A lone tryptophan sits among the aromatic side chains at this site on the C->U-editing enzyme APOBEC-1 (isoform X1) from Iguania, near a short strand and a proline-bearing loop. Here, a 64-residue minibinder against that surface was varied one mutant at a time, each built on the current lead and compared with it. All structures and outcomes were predicted by computer, and none was tested in the laboratory.

Target sequence: MQGWKLEAEEFLSNFGPSEHPEVTYLLYEIQWGRSRRTWKNWCRNIHPEHAEIIFLEDEEVHDRPDIPCNITWFVPWTPCGACAYEIIAFLEERPNVNLEILAAQVYKPYDHRNRKGLRDLADEAQISIMEFSDYQYCWEKFVDHQGMNLRAGRGFSNQRRIDSRQLDSIINPF

Starting binder: RKLDLAENPNAAVFFVVGDPRARSADGKRVVPVLIVTLDEDTGRPVEATLEPYDEEDVEDYLER

Structure prediction before any mutation:
Amino acid sequence: MQGWKLEAEEFLSNFGPSEHPEVTYLLYEIQWGRSRRTWKNWCRNIHPEHAEIIFLEDEEVHDRPDIPCNITWFVPWTPCGACAYEIIAFLEERPNVNLEILAAQVYKPYDHRNRKGLRDLADEAQISIMEFSDYQYCWEKFVDHQGMNLRAGRGFSNQRRIDSRQLDSIINPF
Amino acid sequence: RKLDLAENPNAAVFFVVGDPRARSADGKRVVPVLIVTLDEDTGRPVEATLEPYDEEDVEDYLER
Repeated sequence: MQGWKLEAEEFLSNFGPSEHPEVTYLLYEIQWGRSRRTWKNWCRNIHPEHAEIIFLEDEEVHDRPDIPCNITWFVPWTPCGACAYEIIAFLEERPNVNLEILAAQVYKPYDHRNRKGLRDLADEAQISIMEFSDYQYCWEKFVDHQGMNLRAGRGFSNQRRIDSRQLDSIINPF
Repeated sequence: RKLDLAENPNAAVFFVVGDPRARSADGKRVVPVLIVTLDEDTGRPVEATLEPYDEEDVEDYLER
């Protein structure tokens, strides 16, 4: 039995409303080829590198170039502008990789670099704001919840609506 | 403790984390409630607190 799962408090501090915690987590799952198995784990930022970059540099996790590799990320914030271009470069070098990014909220949505990065990244990967069902999925699969359950209130619904609209405006600027 | 956010119009419940094992001193179930204060202009959370409340009071609040 492996104790790799996050504690409830760690998940809540990262994926709940907060002012940018020092430790940020990236939860991921990988599905190879036609396998019905998904491989689940997490990584975190290691100053000065963001969690996204830590994931990309861990070649043992994802470097099997002859096999389709479907990656799902669950992140507290959308990638910053600099990370967005690293992700684009990574995907361009690895046509076997498909990436979906589900974010709890939009990172600094008025910063021009972040907006341009996200817009360009959206051409290479699927990006969306987590629905509550995605939080419940993460709670069940990545968190040592010890039988505790997670429910959402009106504050969550409001925040999600705001972030979803912001992301849509960045990706589809018409 | 009664959950009443009328005193803070910019506060809202974000998450409730039910713990089947938790009880108050009088044996009632208690649940942690993550309460956020929202920015009046942007609607974004600016402050969050995690506090225990009686489950019955939380259920009443959530059903309003």

In the starting model, the binder's first strand paired with the target's backbone between Asn149 and Gly155. Binder Phe15 and Val17 faced hydrophobic target side chains, including Phe132 and Trp139, while binder Phe14, Leu34, Val36 and Pro45 surrounded target Pro17.

## Mutant 1: positions 16, 45 and 64

Val16Gly, Pro45Val and Arg64His together ranked worse than the starting design. Binder Val16 had paired with target Arg151, and loop residue Pro45 had rested on target Pro17 and Gln159. Added flexibility may have loosened both regions, but the mutant could not be placed reliably.

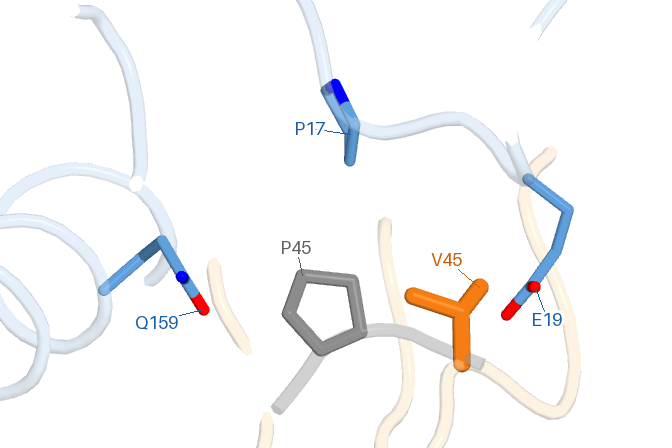
Binder Pro45Val overlaid on the lead's pose, with the old side chain gray, the new one orange, and target Pro17, Glu19 and Gln159 blue. These views use one predicted model apiece and draw its polar contacts as dashes; the discussion ignores those that don't recur across predictions.

## Mutant 2: positions 16, 34 and 43

Combining Val16Lys, Leu34Ile and Gly43Ser also ranked worse, leaving the binding mode uncertain. Lysine favors strands less than valine, and isoleucine would reshape the second strand's contact with target Pro17. Loop residue Gly43 had only grazed target Ile162.

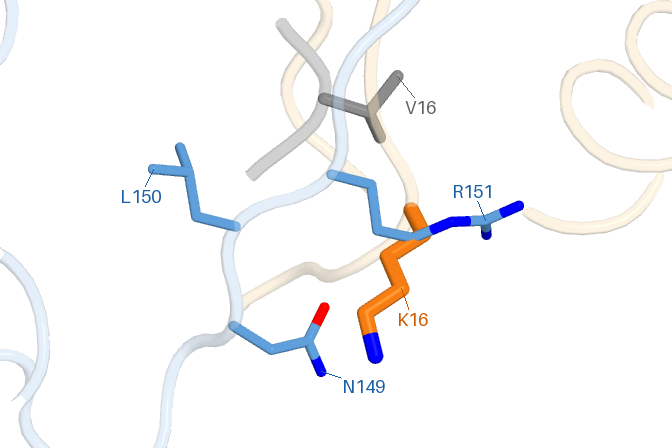
Binder Val16Lys overlaid on the lead's pose, beside target Asn149, Leu150 and Arg151.

## Mutant 3: positions 14 and 17

Phe14Val with Val17Tyr ranked worse, and no dependable complex emerged. Binder Phe14 had lain against target Pro17 and Phe156, and Val17 against target Leu12, Trp139 and Met148. Tyrosine may have been too bulky there, though it was never tried alone.

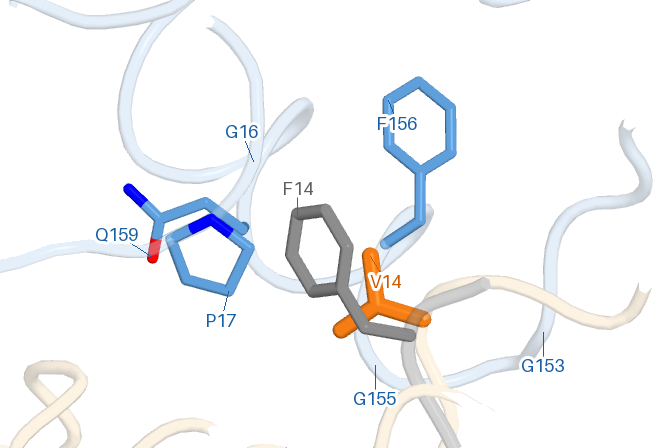
Binder Phe14Val overlaid on the lead's pose, near target Pro17, Phe156 and Gln159.

## Mutant 4: positions 13, 16 and 48

The mutant carrying Val13His, Val16Gly and Ala48Phe ranked worse. Both valines had hydrogen-bonded to the target's backbone, whereas Ala48, on the third strand, hardly reached target Pro17. Losing strand-favoring residues could have weakened the pairing, but the new geometry was unresolved.

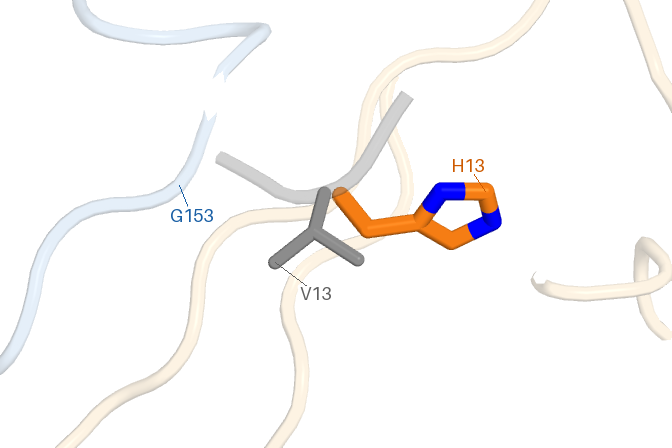
Binder Val13His overlaid on the lead's pose, next to target Gly153.

## Mutant 5: position 34

On its own, Leu34Glu ranked worse. The leucine had packed against target Pro17, and the mutant had no trustworthy placement. A carboxylate was probably a poor partner for that nonpolar ring.

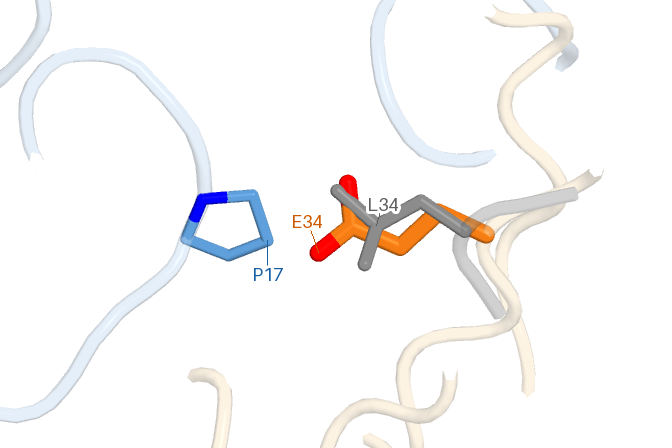
Binder Leu34Glu overlaid on the lead's pose, next to target Pro17.

## Mutant 6: positions 15 and 20

Phe15Glu plus Pro20His ranked worse, without a clear pose. Binder Phe15 had nestled among target Leu12, Phe132, Tyr135, Leu150, Ala152 and Phe156, while loop residue Pro20 made no lasting contact. The cost of burying a charge in that hydrophobic pocket was the likelier cause.

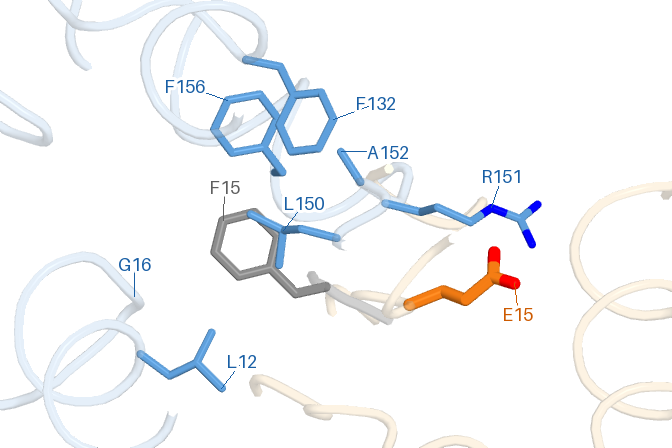
Binder Phe15Glu overlaid on the lead's pose, among target Leu12, Phe132, Leu150 and Phe156.

## Mutant 7: positions 14 and 38

Pairing Phe14Val with Leu38His ranked better, and this mutant became the current lead. The smaller Val14 still met target Pro17 and Phe156 and kept its backbone bond to Gly153, but no longer reached Gln159. Binder His38, on the second strand, hydrogen-bonded to that glutamine, where leucine had made no steady contact.

Elsewhere, binder Leu50 reached target Leu12, and Asp60 and Tyr61 gained backbone bonds to target Arg154, although binder Arg44 lost its salt bridge to target Asp163. Neither substitution could be credited alone.

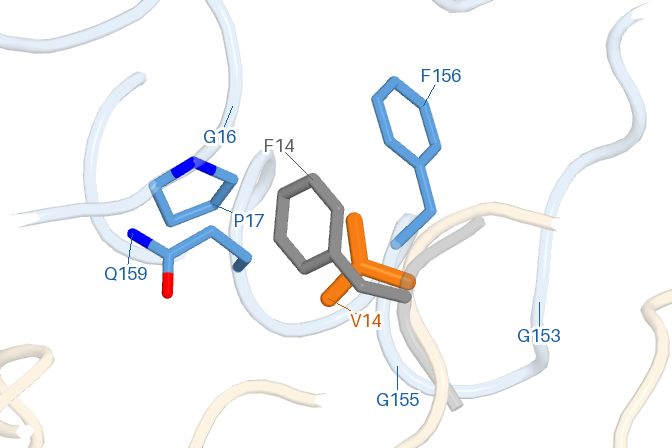
Binder Phe14Val with target Pro17, Gly153, Phe156 and Gln159.

## Mutant 8: positions 18 and 44

Gly18Glu and Arg44Glu ranked worse than the new lead. On the first strand, Glu18 formed a salt bridge with target Arg151, but loop position 44 largely lost its packing against target Tyr110. The backbone bonds from binder Asp60 and Tyr61 to target Arg154 also disappeared.

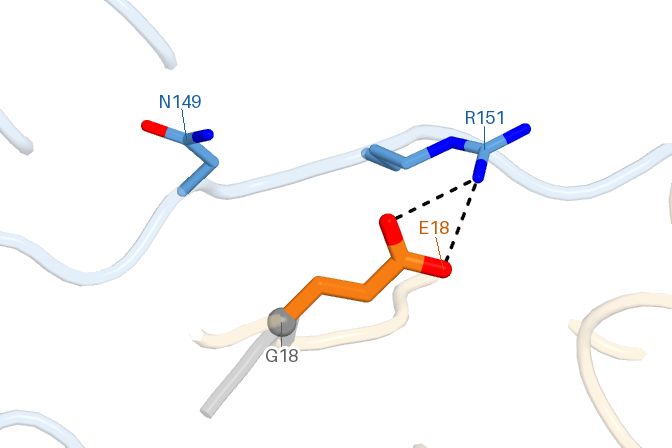
Binder Gly18Glu with target Asn149 and Arg151.

## Mutant 9: positions 13, 59 and 64

Val13Trp, Glu59Trp and Arg64Gln ranked far worse, with no credible docking. Binder Val13 had fitted against target Gly153, and loop residue Glu59 had formed a salt bridge with target Arg151. Tryptophan may have crowded the first site and could not supply the charge at the second.

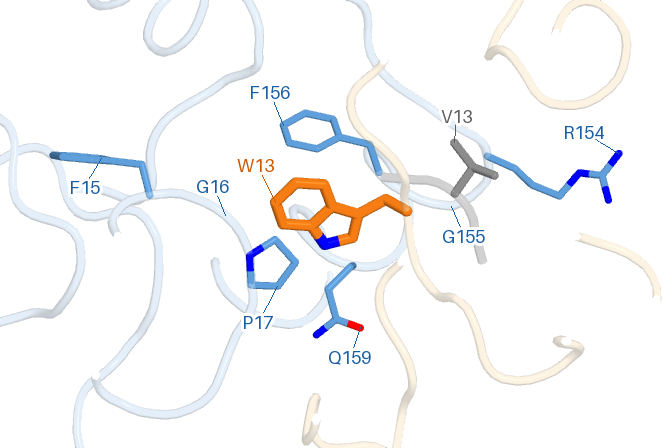
Binder Val13Trp with target Pro17, Arg154, Gly155 and Phe156.

## Mutant 10: positions 62 and 63

In the binder's tail, Leu62Ala with Glu63Leu ranked worse. Ala62 gave up leucine's packing on target Arg151 and its backbone bond to Arg154. Leu63 still held target Ala152 and added contacts with both arginines, but lost glutamate's hydrogen bonds to target Ser157, apparently a poor trade.

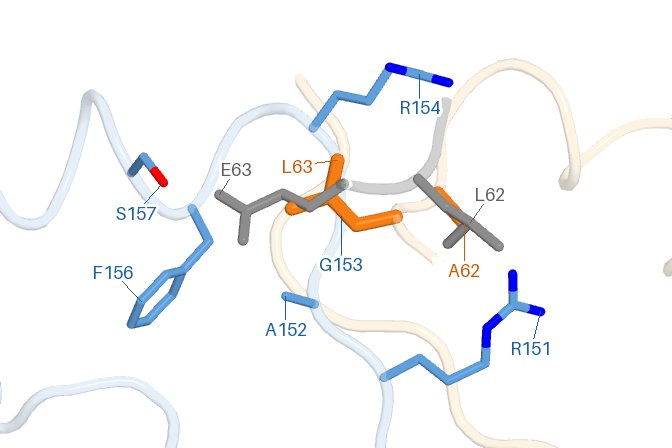
Binder Leu62Ala and Glu63Leu with target Arg151, Ala152, Arg154 and Ser157.

## Mutant 11: position 36

The single substitution Val36Ala ranked far worse. This second-strand valine had leaned on target Pro17, and without it the binder could not be positioned confidently. In this lead, alanine may have left the proline too poorly covered.

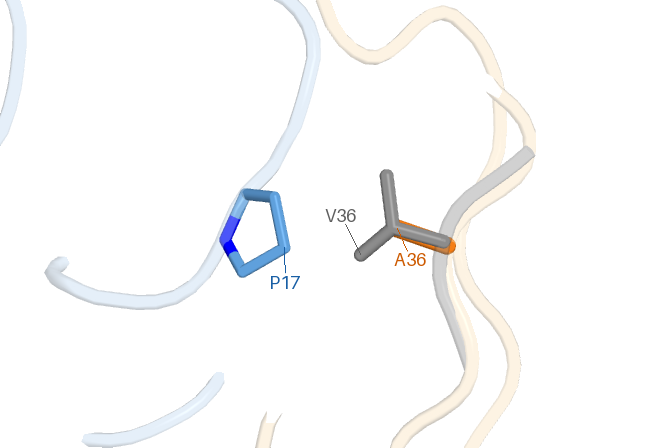
Binder Val36Ala with target Pro17.

## Mutant 12: position 18

Tried alone, Gly18Glu ranked better and was carried forward. Glu18 kept the backbone bond to target Asn149 and added packing and a salt bridge with target Arg151, which binder Glu59 relinquished. Because mutant 8 differed only by Arg44Glu, that charge reversal accounted for its poorer showing.

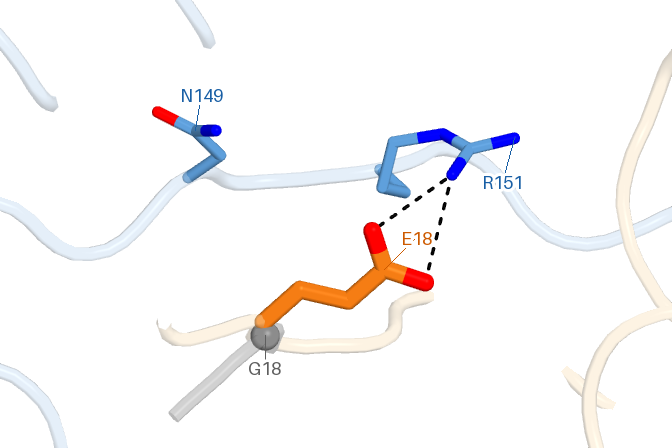
Binder Gly18Glu beside target Asn149 and Arg151.

## Mutant 13: positions 16, 18 and 45

Together, Val16Asn, Glu18Asn and Pro45Asp ranked far worse and gave no reliable complex. Asparagine is a weak strand former and could not retain Glu18's salt bridge to target Arg151. Aspartate put a charge where Pro45 had touched target Pro17 and Ser18, so all three may have contributed.

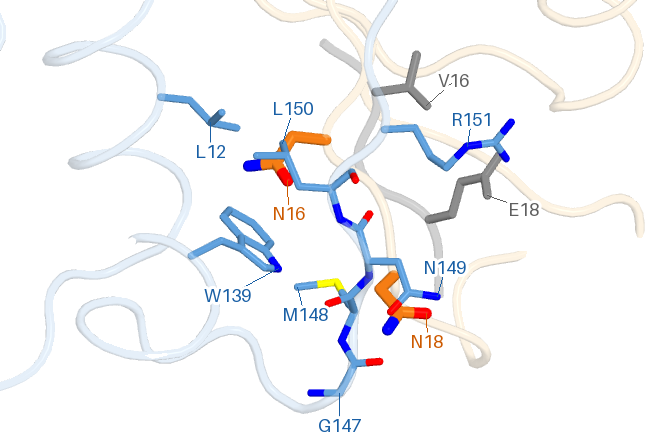
Binder Val16Asn and Glu18Asn overlaid on the lead's pose, along target Asn149, Leu150 and Arg151.

## Mutant 14: positions 61 and 63

Tyr61Phe with Glu63Asp ranked far worse, and the pose became uncertain. Binder Tyr61 had bonded to target Arg154 through its backbone, which did not explain any need for its hydroxyl. Aspartate, shorter than glutamate, may have fallen short of target Ser157.

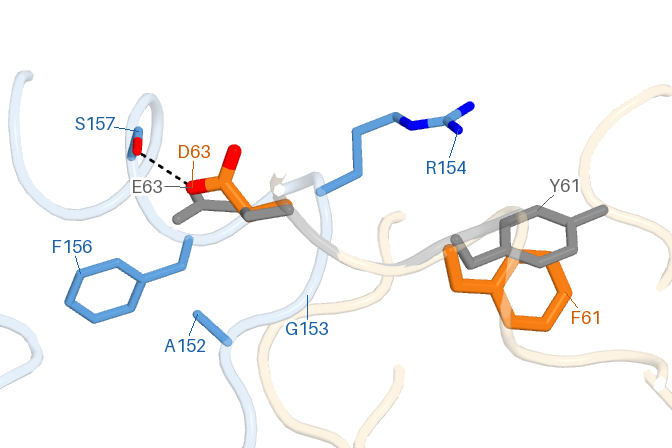
Binder Tyr61Phe and Glu63Asp with target Ala152, Arg154 and Ser157.

## Mutant 15: positions 11, 36 and 38

Ala11Leu, Val36Ala and His38Leu ranked better, and all three entered the current lead. Leu11, on the first strand, had no persistent target contact, Ala36 only brushed target Pro17, and the restored Leu38 lost histidine's hydrogen bond to target Gln159.

Those local contacts did not explain the gain. However, binder Ala48 now packed on Pro17, while binder Gly43 and Arg44 bonded to target Gln159 and Gln166, respectively. This rearrangement may be why Val36Ala, so costly alone, was tolerated here.

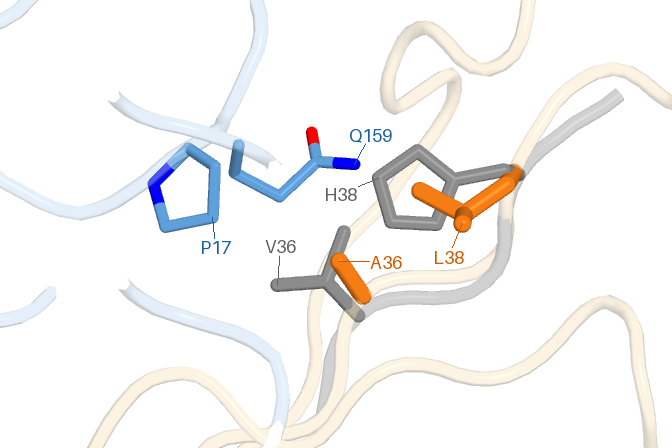
Binder Val36Ala and His38Leu with target Pro17 and Gln159.

## Mutant 16: positions 13, 14 and 38

With Val13Asp, Val14Glu and Leu38Tyr, the design ranked far worse and lacked a convincing placement. The valines had paired with the target's backbone and packed on its Gly153 and Pro17, while Leu38 scarcely met target Gln159. Adjacent carboxylates probably suited that close, nonpolar fit poorly.

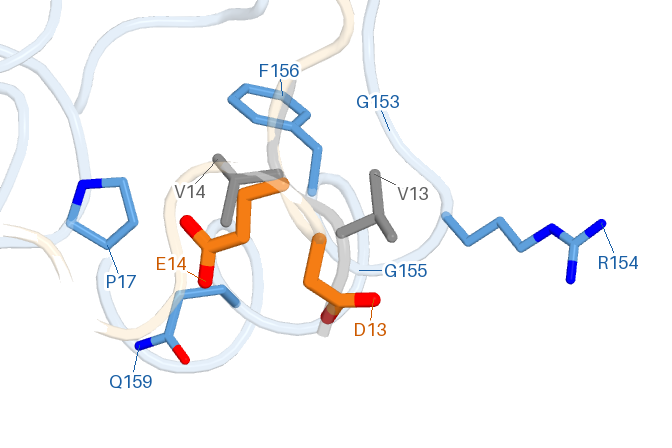
Binder Val13Asp and Val14Glu with target Pro17, Gly153, Arg154 and Gly155.

## Mutant 17: position 62

Leu62Trp by itself ranked far worse. Tryptophan packed on target Arg151 as leucine had, but binder Val13 lost its packing on target Gly153, and binder Glu59 its backbone bond to target Arg154. The larger ring may have displaced its neighbors.

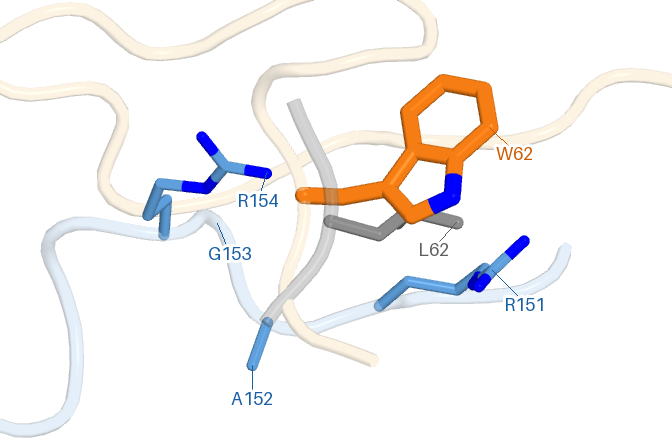
Binder Leu62Trp with target Arg151, Gly153 and Arg154.

## Mutant 18: position 14

Val14Tyr ranked about level with the current lead and was not kept. Tyrosine preserved the contacts with target Pro17 and Gly153 and also reached Gln159, while binder Arg44 switched its hydrogen bonding from target Gln166 to Gln159. There seemed to be room for a ring, but little benefit.

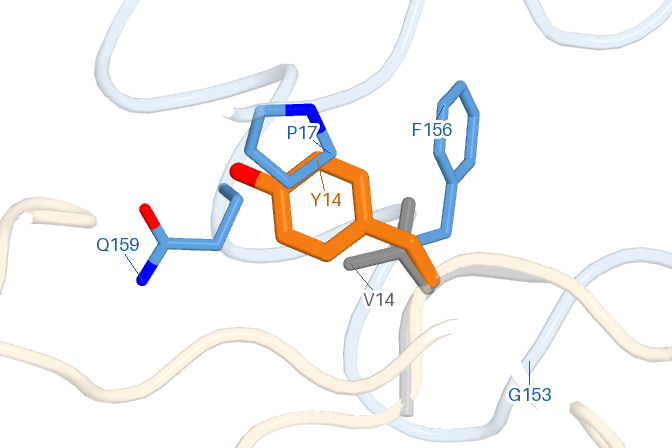
Binder Val14Tyr with target Pro17, Gly153, Phe156 and Gln159.

## Mutant 19: positions 15, 48 and 64

The combination of Phe15Tyr, Ala48Gly and Arg64Glu ranked far worse. Tyr15 hydrogen-bonded to the backbone of target Leu12 but lost its packing on target Tyr135 and Phe156. Gly48 traded packing on target Pro17 for a backbone bond, and Glu64 replaced a like-charge encounter with a salt bridge to target Arg154. The new polar contacts apparently did not repay the lost hydrophobic fit.

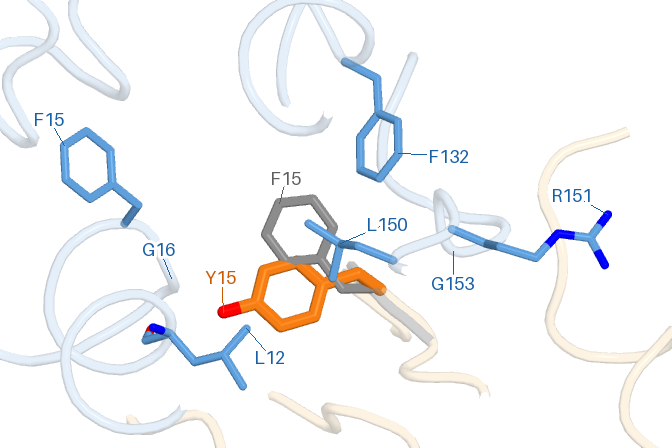
Binder Phe15Tyr with target Leu12, Phe132 and Leu150.

## The resulting design

Mutant 15 was the best overall and ranked far better than the start, with a confidently predicted interface. Its net substitutions were Ala11Leu, Phe14Val, Gly18Glu and Val36Ala.

Final binder: RKLDLAENPNLAVVFVVEDPRARSADGKRVVPVLIATLDEDTGRPVEATLEPYDEEDVEDYLER

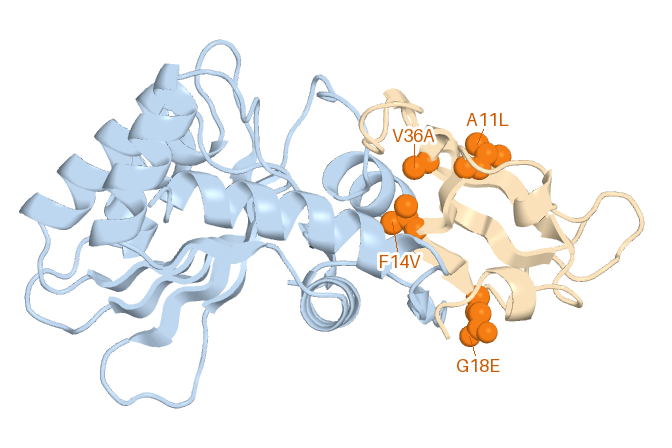
The whole final complex, with the target pale blue, the binder pale orange and side chains that differ from the start as orange spheres.

The predictions favored a binder whose residues 13 to 18 paired with the target's backbone. Along that strand, they favored valines at 13, 16 and 17, phenylalanine at 15 in the aromatic pocket, valine or tyrosine at 14, and glutamate at 18 facing target Arg151. Target Pro17 was best met by nonpolar side chains, finally those at binder positions 14, 45 and 48. In the binder's loops, the preferred residues were arginine at 44 near target Asp163 and Gln166, leucine at 62 against target Arg151, and glutamate at 63 reaching target Ser157.

The clearest things to avoid were glutamate at binder position 34 or 44, tryptophan at 62, and trimming Val36 in isolation. Less certainly, because these substitutions came in groups, the predictions also disfavored a polar group at 15, poor strand formers at 13 or 16, and any loss of the long acidic side chain at 63.